Interviewer: The starting design is an 86-residue minibinder: GKEEEVAHEILRVIREGKKSVKEIMKIIYEAGKKAGNVRKQLENVKDGLDEELDIINHLLKITEEEKERRKKNYLAILKEIKKALQ

Its target is a transcription regulator PadR N-terminal domain-containing protein: MNAENVKSQMRKGTLEYCILLLLKKEPAYTSDIIQKLQEAKLIVVEGTLYPLLTRLKNSELLSYQWIESTQGPPRKYYQLTEKGELFLGELETSWQELNNTINHIRNN

Predicted starting complex, target first:
Amino acid sequence: MNAENVKSQMRKGTLEYCILLLLKKEPAYTSDIIQKLQEAKLIVVEGTLYPLLTRLKNSELLSYQWIESTQGPPRKYYQLTEKGELFLGELETSWQELNNTINHIRNN
Amino acid sequence: GKEEEVAHEILRVIREGKKSVKEIMKIIYEAGKKAGNVRKQLENVKDGLDEELDIINHLLKITEEEKERRKKNYLAILKEIKKALQ
Repeated sequence: MNAENVKSQMRKGTLEYCILLLLKKEPAYTSDIIQKLQEAKLIVVEGTLYPLLTRLKNSELLSYQWIESTQGPPRKYYQLTEKGELFLGELETSWQELNNTINHIRNN
Repeated sequence: GKEEEVAHEILRVIREGKKSVKEIMKIIYEAGKKAGNVRKQLENVKDGLDEELDIINHLLKITEEEKERRKKNYLAILKEIKKALQ
């Protein structure tokens, strides 16, 4: 077992939570999402973001509209849905519970 | 859904860069025929390629040469998809 494998397992699920947090703040293009994740030091492996956004959209946690461009291909502009906001609240609660569990073990 | 997962697999094959535009179009048509909707499969792959082009300049772990190779290939495939959707 190596640290990178453990870090990868710890990052599972975190990416979805972070995407929802970003969209709660404001709607965004896919390029904005990847840029903000990278600024927060969360490395996005190529080929993982599009399937993830597709899954979140199919779960109705986010939606998008196409924005036409004269300078390139059309772009998806994503926003959080009401269902997405509720789900994010559940994730925030779960994150706090996990943090409390870890701190309890650390301190006792 | 299943059709979107097939489109993701086709996108993986496209990113590898080992197949010609003609071979890729054949793969899209065959997947669409199997699913019973060739137009939808073309649209799913088009959507994926548009998304790949949107993010490619923001990917940190590929070289500029590889980015340019992918862009050229994606645009060539998109041109054929757009013809097919007319």

How does the binder sit?

Designer: It has no dependable placement on the target. All structures and binding effects discussed here come from computational prediction, with nothing measured in a laboratory. Each step makes swaps in the reference, the best binder so far.

Interviewer: Would you expect leucine in place of Asp47, tyrosine in place of His58, glutamine in place of Leu60 and tryptophan in place of Lys61 to destabilise the complex?

Designer: Yes, it is likely destabilised. These swaps lie in helix 3 and the following loop, but neither version docks reliably, so contacts cannot explain why.

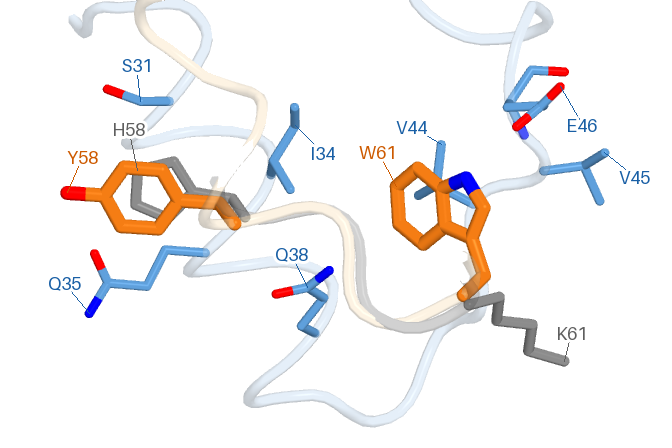
Tyrosine in place of His58 and tryptophan in place of Lys61, with old side chains gray, new ones orange and target residues, including Ile34, Gln38 and Glu46, blue. These views use one predicted model apiece and draw its polar contacts as dashes; a bond that most other predictions lack is treated as absent in the text.

Interviewer: Is tyrosine in place of Asp50 bad news for binding?

Designer: No, it's very good news: predicted binding is far better. The binder now has a well-defined position, with this helix 3 tyrosine against the target's Trp66, Pro73 and Pro74. An aromatic ring probably suits those nonpolar rings better than a small charged group does. This becomes the reference.

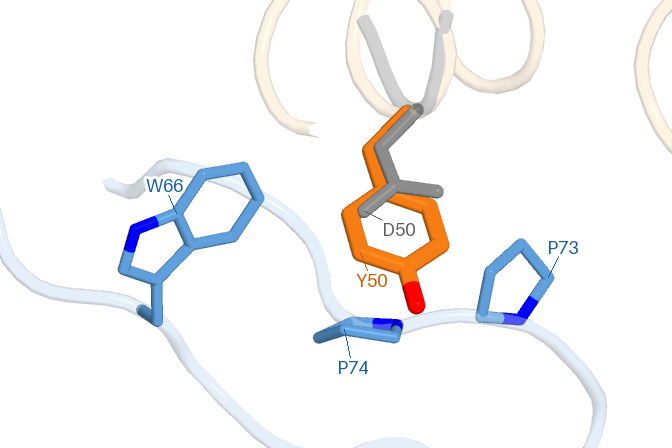
Tyrosine in place of Asp50, beside target Trp66, Pro73 and Pro74.

Interviewer: I'm worried arginine in place of His8 might wreck binding. Should I be?

Designer: Yes, binding is predicted to worsen. This helix 1 histidine rests on target Tyr50, Pro51 and Thr54. Arginine loses Thr54, and binder Ile55 also leaves target Ile34. The compact ring may fit better than a long, flexible chain.

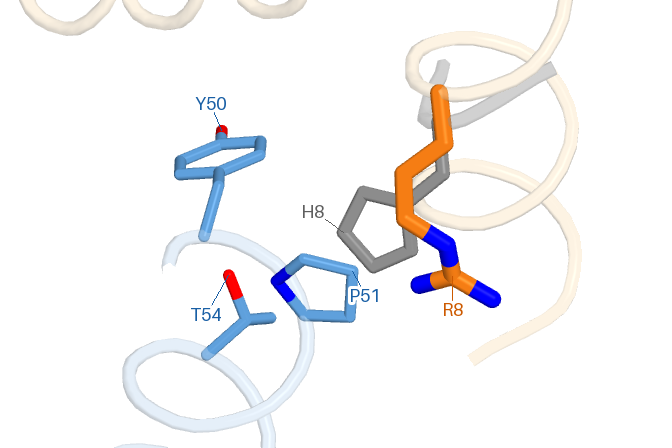
Arginine in place of His8, near target Tyr50, Pro51 and Thr54.

Interviewer: With proline in place of Leu53, does the binder hold on as well as before?

Designer: No, its predicted hold is far weaker. Leucine lies against target Pro73, whereas the variant has no reliable placement. Proline lacks a backbone hydrogen-bond donor and probably disrupts helix 3.

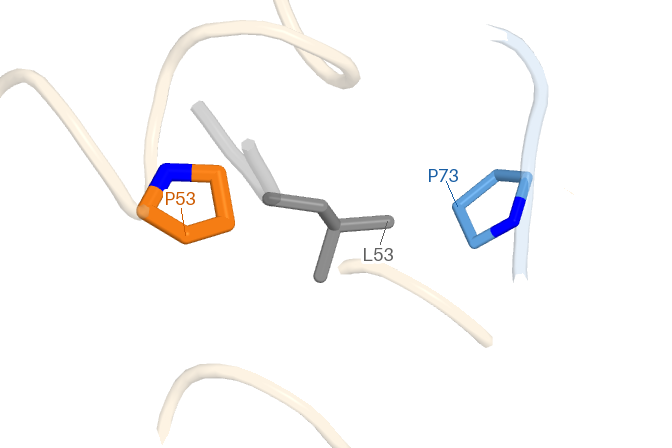
Proline in place of Leu53, overlaid on the reference pose near target Pro73.

Interviewer: Can I order asparagine in place of Arg70 without worrying about losing binding?

Designer: Yes, predicted binding holds about steady. This helix 4 position loses its salt bridge to target Glu46, and binder Glu51 loses one to target Lys76, suggesting neither is essential. The reference keeps arginine.

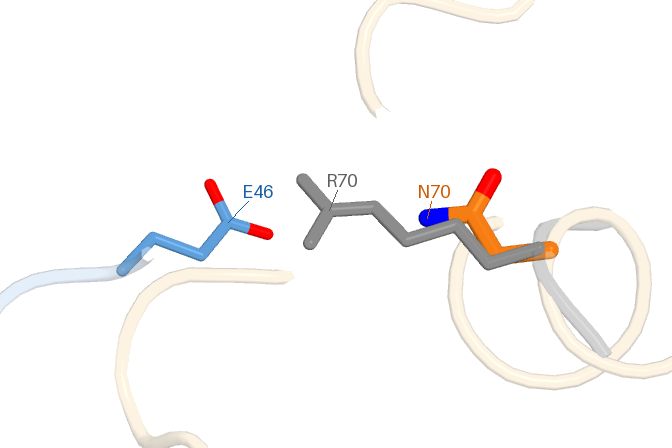
Asparagine in place of Arg70, with target Glu46.

Interviewer: Describe the change in predicted affinity with leucine in place of Asp54.

Designer: Predicted affinity falls sharply. From helix 3, aspartate hydrogen-bonds to the backbone of target Thr30 and Ser31 and to the Ser31 side chain, and forms a salt bridge with target Arg75. Leucine can make none of those bonds, which may be why the binder no longer docks convincingly.

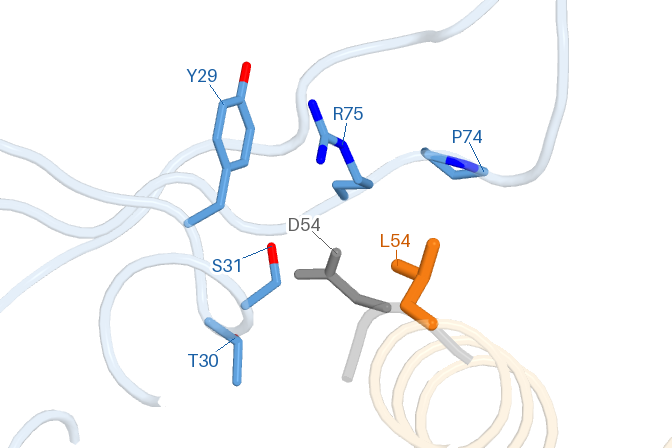
Leucine in place of Asp54, near target Thr30, Ser31 and Arg75.

Interviewer: Would you expect alanine in place of Asp47 to destabilise the complex?

Designer: Yes, it is likely destabilised. Both residues touch target Trp66, so the contacts leave this unexplained.

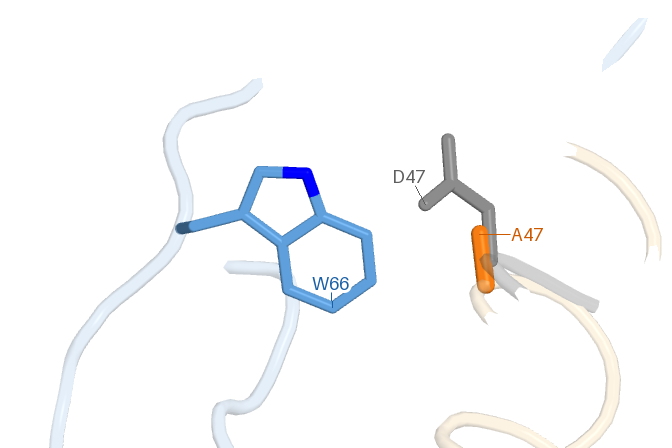
Alanine in place of Asp47, beside target Trp66.

Interviewer: Is tyrosine in place of Arg15 bad news?

Designer: No, the prediction is neither good nor bad. Arginine, in helix 1, grazes target Gly47, while tyrosine settles against both Glu46 and Gly47. Binder Glu51 meanwhile loses its salt bridge to target Lys76. The extra packing brings no net gain, and the reference stands.

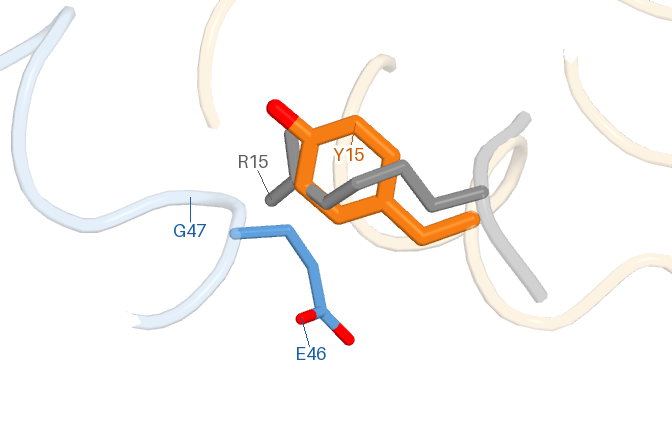
Tyrosine in place of Arg15, by target Glu46 and Gly47.

Interviewer: Should I worry about combining tyrosine in place of Gly48, proline in place of Tyr50, asparagine in place of His58 and lysine in place of Arg70?

Designer: Yes, binding is predicted to worsen greatly, and the placement becomes uncertain. In the reference, binder Tyr50 covers the target's Trp66 patch, and His58 meets target Ser31, Gln35 and Gln38. Proline removes that tyrosine and could bend helix 3, but no swap can be blamed alone.

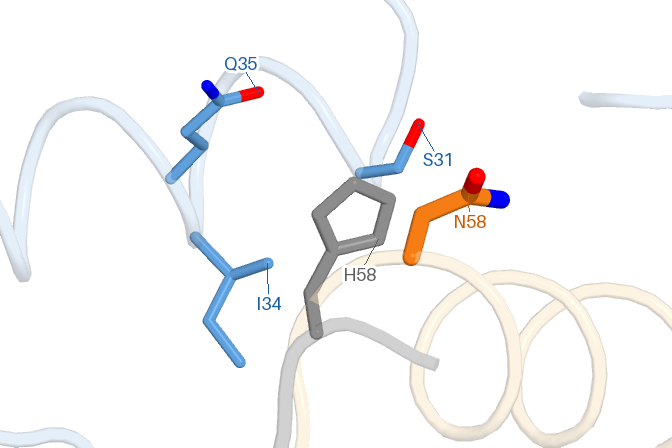
Asparagine in place of His58, overlaid on the reference pose near target Ser31, Ile34 and Gln35.

Interviewer: With lysine in place of His8, does the binder hold on as well?

Designer: No, it is predicted to hold less well. Lysine keeps target Pro51 but loses Tyr50 and Thr54. Binder Asn44 and Asp47 gain contacts, while Glu4 and Glu51 lose salt bridges to target Lys57 and Lys76. As with arginine, a long cation seems a poor substitute for the ring.

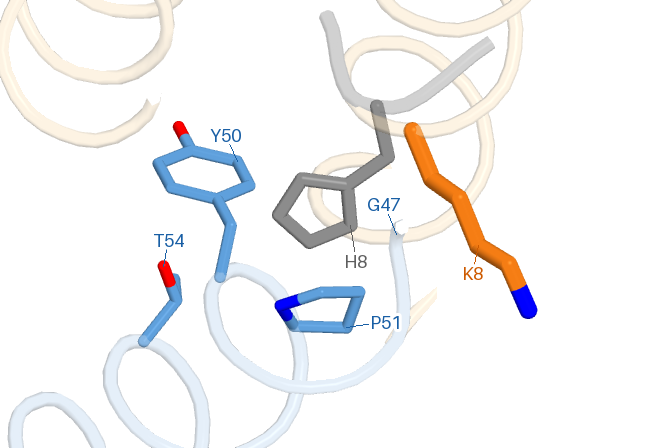
Lysine in place of His8, near target Tyr50, Pro51 and Thr54.

Interviewer: Can I order tryptophan in place of His58 without losing binding?

Designer: Yes, binding is expected to stay about level. Tryptophan keeps target Gln35 and gains Ile34, but gives up Ser31 and a backbone hydrogen bond to Gln38. Binder Asp54 loses its bond to target Thr30, and Ile55 its contact with target Ile34. Gains and losses may cancel, and the reference is unchanged.

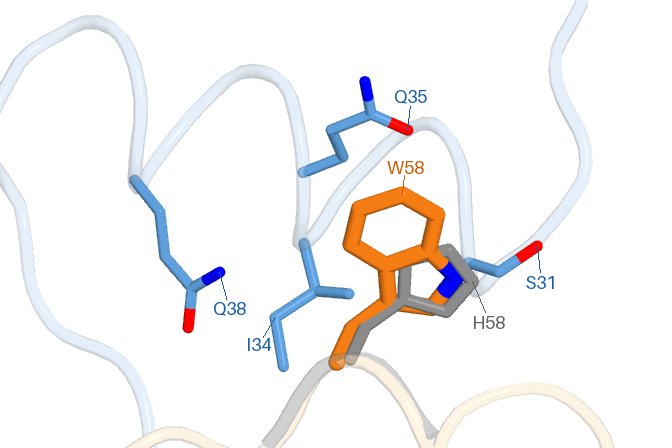
Tryptophan in place of His58, with target Ser31, Ile34, Gln35 and Gln38.

Interviewer: How does predicted affinity change with lysine in place of Leu53?

Designer: Predicted affinity falls. Lysine only skims target Pro73, where leucine sits snugly. A nonpolar side chain probably suits these surroundings better.

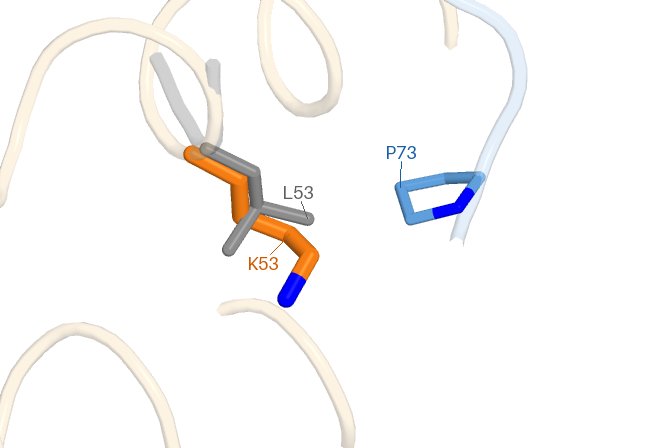
Lysine in place of Leu53, beside target Pro73.

Interviewer: Would aspartate in place of Glu4, histidine in place of Asp54, phenylalanine in place of His58 and threonine in place of Ile62 destabilise the complex?

Designer: Yes, it is likely destabilised. The shorter Asp4, in helix 1, loses the salt bridge to target Lys57. His54 bonds to the backbone of target Pro73 and Pro74 instead of Thr30 and Ser31, and lacks the Arg75 salt bridge. Phe58 retains only target Ser31, and loop position 62 remains peripheral. The lost polar contacts are plausible causes, though none is isolated.

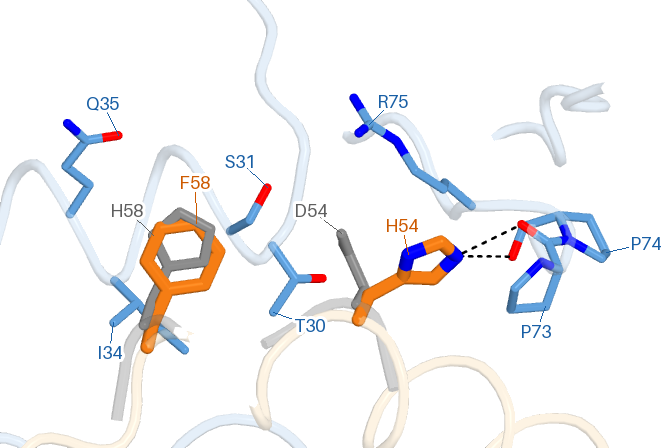
Histidine in place of Asp54 and phenylalanine in place of His58, near target Thr30, Ser31, Pro74 and Arg75.

Interviewer: Is it bad news to have tyrosine in place of His8, asparagine in place of Asp54, methionine in place of Ile55 and isoleucine in place of Lys61?

Designer: Yes, very bad news for predicted binding. Tyr8 loses target Thr54, while Met55 preserves the packing against target Thr30 and Ile34. Asn54, shaped like aspartate but uncharged, loses the bonds to target Thr30 and Ser31 and the Arg75 salt bridge. That charge may matter, but the swaps act together, and binder Glu51 also loses bonds to target Lys76 and Tyr78.

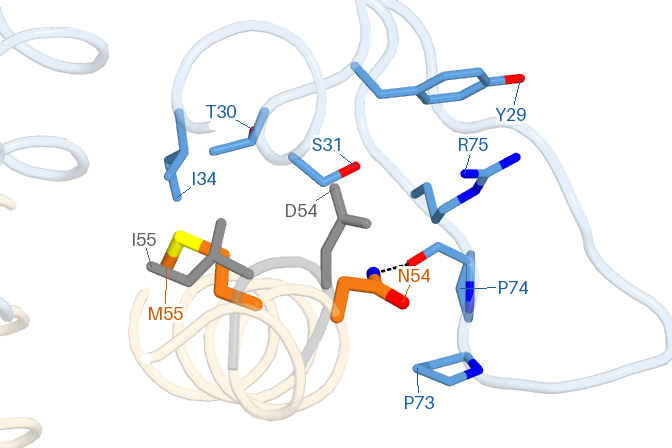
Asparagine in place of Asp54 and methionine in place of Ile55, near target Thr30, Ser31, Ile34 and Arg75.

Interviewer: Should I worry about alanine in place of Asn44, phenylalanine in place of His58, lysine in place of Arg70 and glutamate in place of Lys79?

Designer: No, they are predicted to enhance binding. Phe58 keeps histidine's contacts and adds the target's nonpolar Ile34. Ala44, in helix 3, brushes target Tyr50, Lys70 maintains the salt bridge to target Glu46, and Glu79, in helix 4, makes no lasting contact. Binder Arg15 draws closer to target Gly47, although Leu53 leaves target Pro73 and Glu51 loses its salt bridge. Phenylalanine may help, but it also appeared in a losing combination, so credit goes to the set. All four enter the reference.

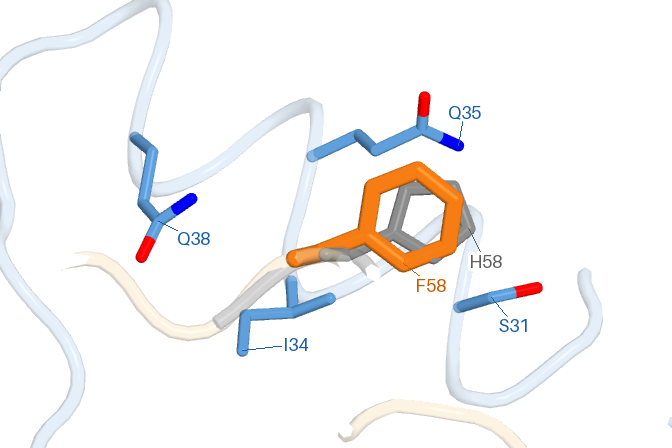
Phenylalanine in place of His58, with target Ser31, Ile34, Gln35 and Gln38.

Interviewer: With leucine in place of Tyr50, does the binder hold on as well?

Designer: No, its modelled hold is weaker. Leucine still reaches target Trp66, Pro73 and Pro74, and binder Asp47 gains polar contacts. However, binder Asp54 loses packing and a hydrogen bond with target Ser31, and Glu4 leaves target Thr54. The broad ring may seat the whole binder better.

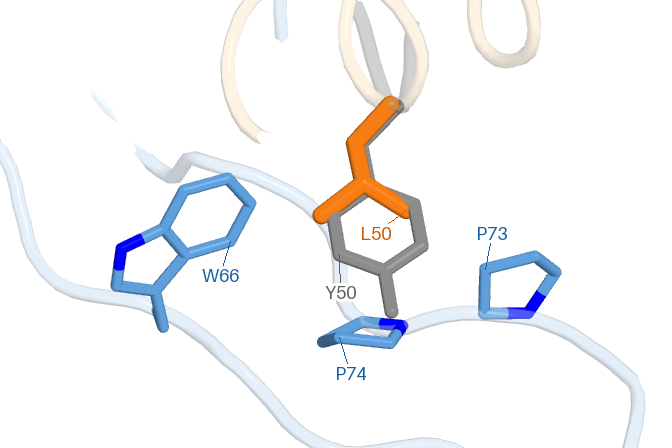
Leucine in place of binder Tyr50, beside target Trp66, Pro73 and Pro74.

Interviewer: Can I order phenylalanine in place of Glu51 without losing binding?

Designer: No, binding is expected to drop. This helix 3 glutamate hydrogen-bonds to target Thr30 and Tyr78. Phenylalanine lies against target Thr30, Leu49, Tyr50 and Leu53 but cannot make those bonds, and binder Asp54 lets go of target Ser31. The new packing apparently fails to compensate.

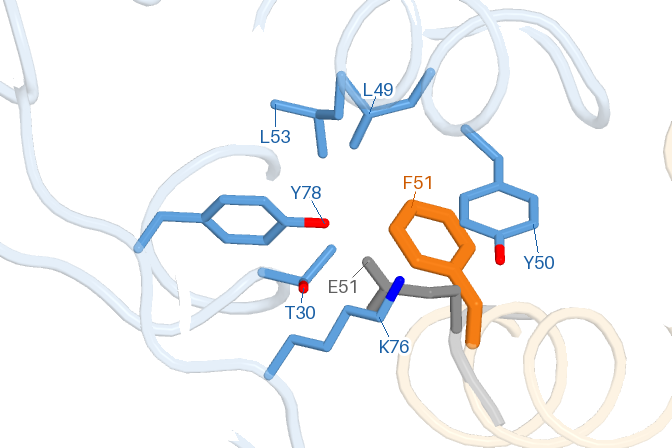
Phenylalanine in place of Glu51, among target Thr30, Leu49, Tyr50, Leu53 and Tyr78.

Interviewer: Describe the effect of tyrosine in place of Arg15, serine in place of Asp47, arginine in place of Glu52 and methionine in place of Leu59.

Designer: Predicted affinity falls steeply. Arg52, in helix 3, turns a like-charge encounter with target Glu46 into a salt bridge, and Ser47 bonds to target Lys76. Yet binder Lys70 and loop position 59 both lose Glu46, and Tyr15 loses target Gly47. The new pairing may displace existing contacts, though these shifts do not clearly explain so large a fall.

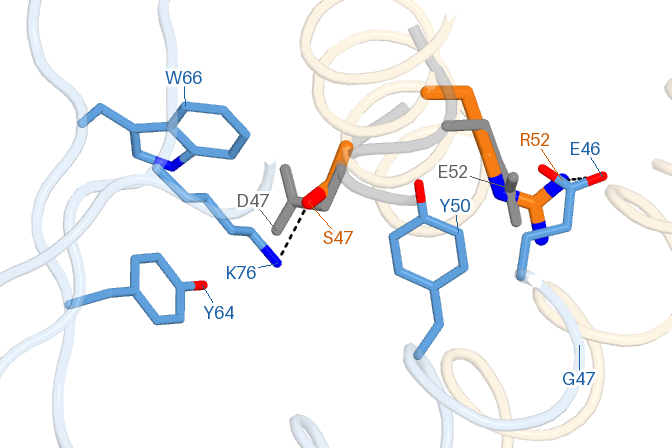
Serine in place of Asp47 and arginine in place of Glu52, near target Glu46, Tyr50, Trp66 and Lys76.

Interviewer: Would you expect tyrosine in place of Leu75 to destabilise the complex?

Designer: No, it is likely stabilised. Leucine, in helix 4, has no persistent target contact, and tyrosine only just reaches target Pro73, too little to explain the gain. The swap is kept.

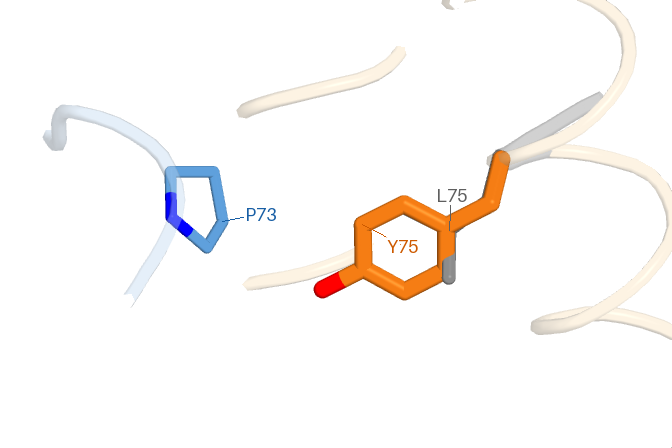
Tyrosine in place of Leu75, near target Pro73.

Interviewer: Which design comes out best overall?

Designer: That one, which is predicted to bind far better than the start, with a confidently modelled interface. It carries Ala44, Tyr50, Phe58, Lys70, Tyr75 and Glu79: GKEEEVAHEILRVIREGKKSVKEIMKIIYEAGKKAGNVRKQLEAVKDGLYEELDIINFLLKITEEEKERKKKNYYAILEEIKKALQ

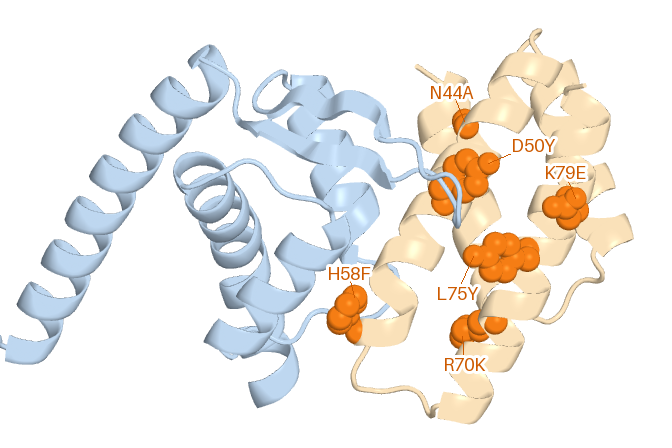
The final complex, with the target pale blue, the binder pale orange and side chains that differ from the start as orange spheres.

Interviewer: What does this target want from a binder?

Designer: The predictions favor an interface centred on helix 3. They prefer tyrosine at binder position 50 against target Trp66, Pro73 and Pro74, aspartate at 54 for target Thr30, Ser31 and Arg75, and glutamate at 51 for target Thr30 and Tyr78. Binder Ile55 and Phe58 give target Ile34 nonpolar cover, though position 58 tolerates other rings. Binder Asp47 and Leu53 are worth retaining too.

On helix 1, they favor a compact histidine at 8 against target Tyr50, Pro51 and Thr54, with binder Glu4 reaching target Lys57. The salt bridge from binder position 70 seems optional. They argue against proline in helix 3, long cations at 8, lysine at 53, and trading the acids at 51 or 54 for hydrophobic bulk.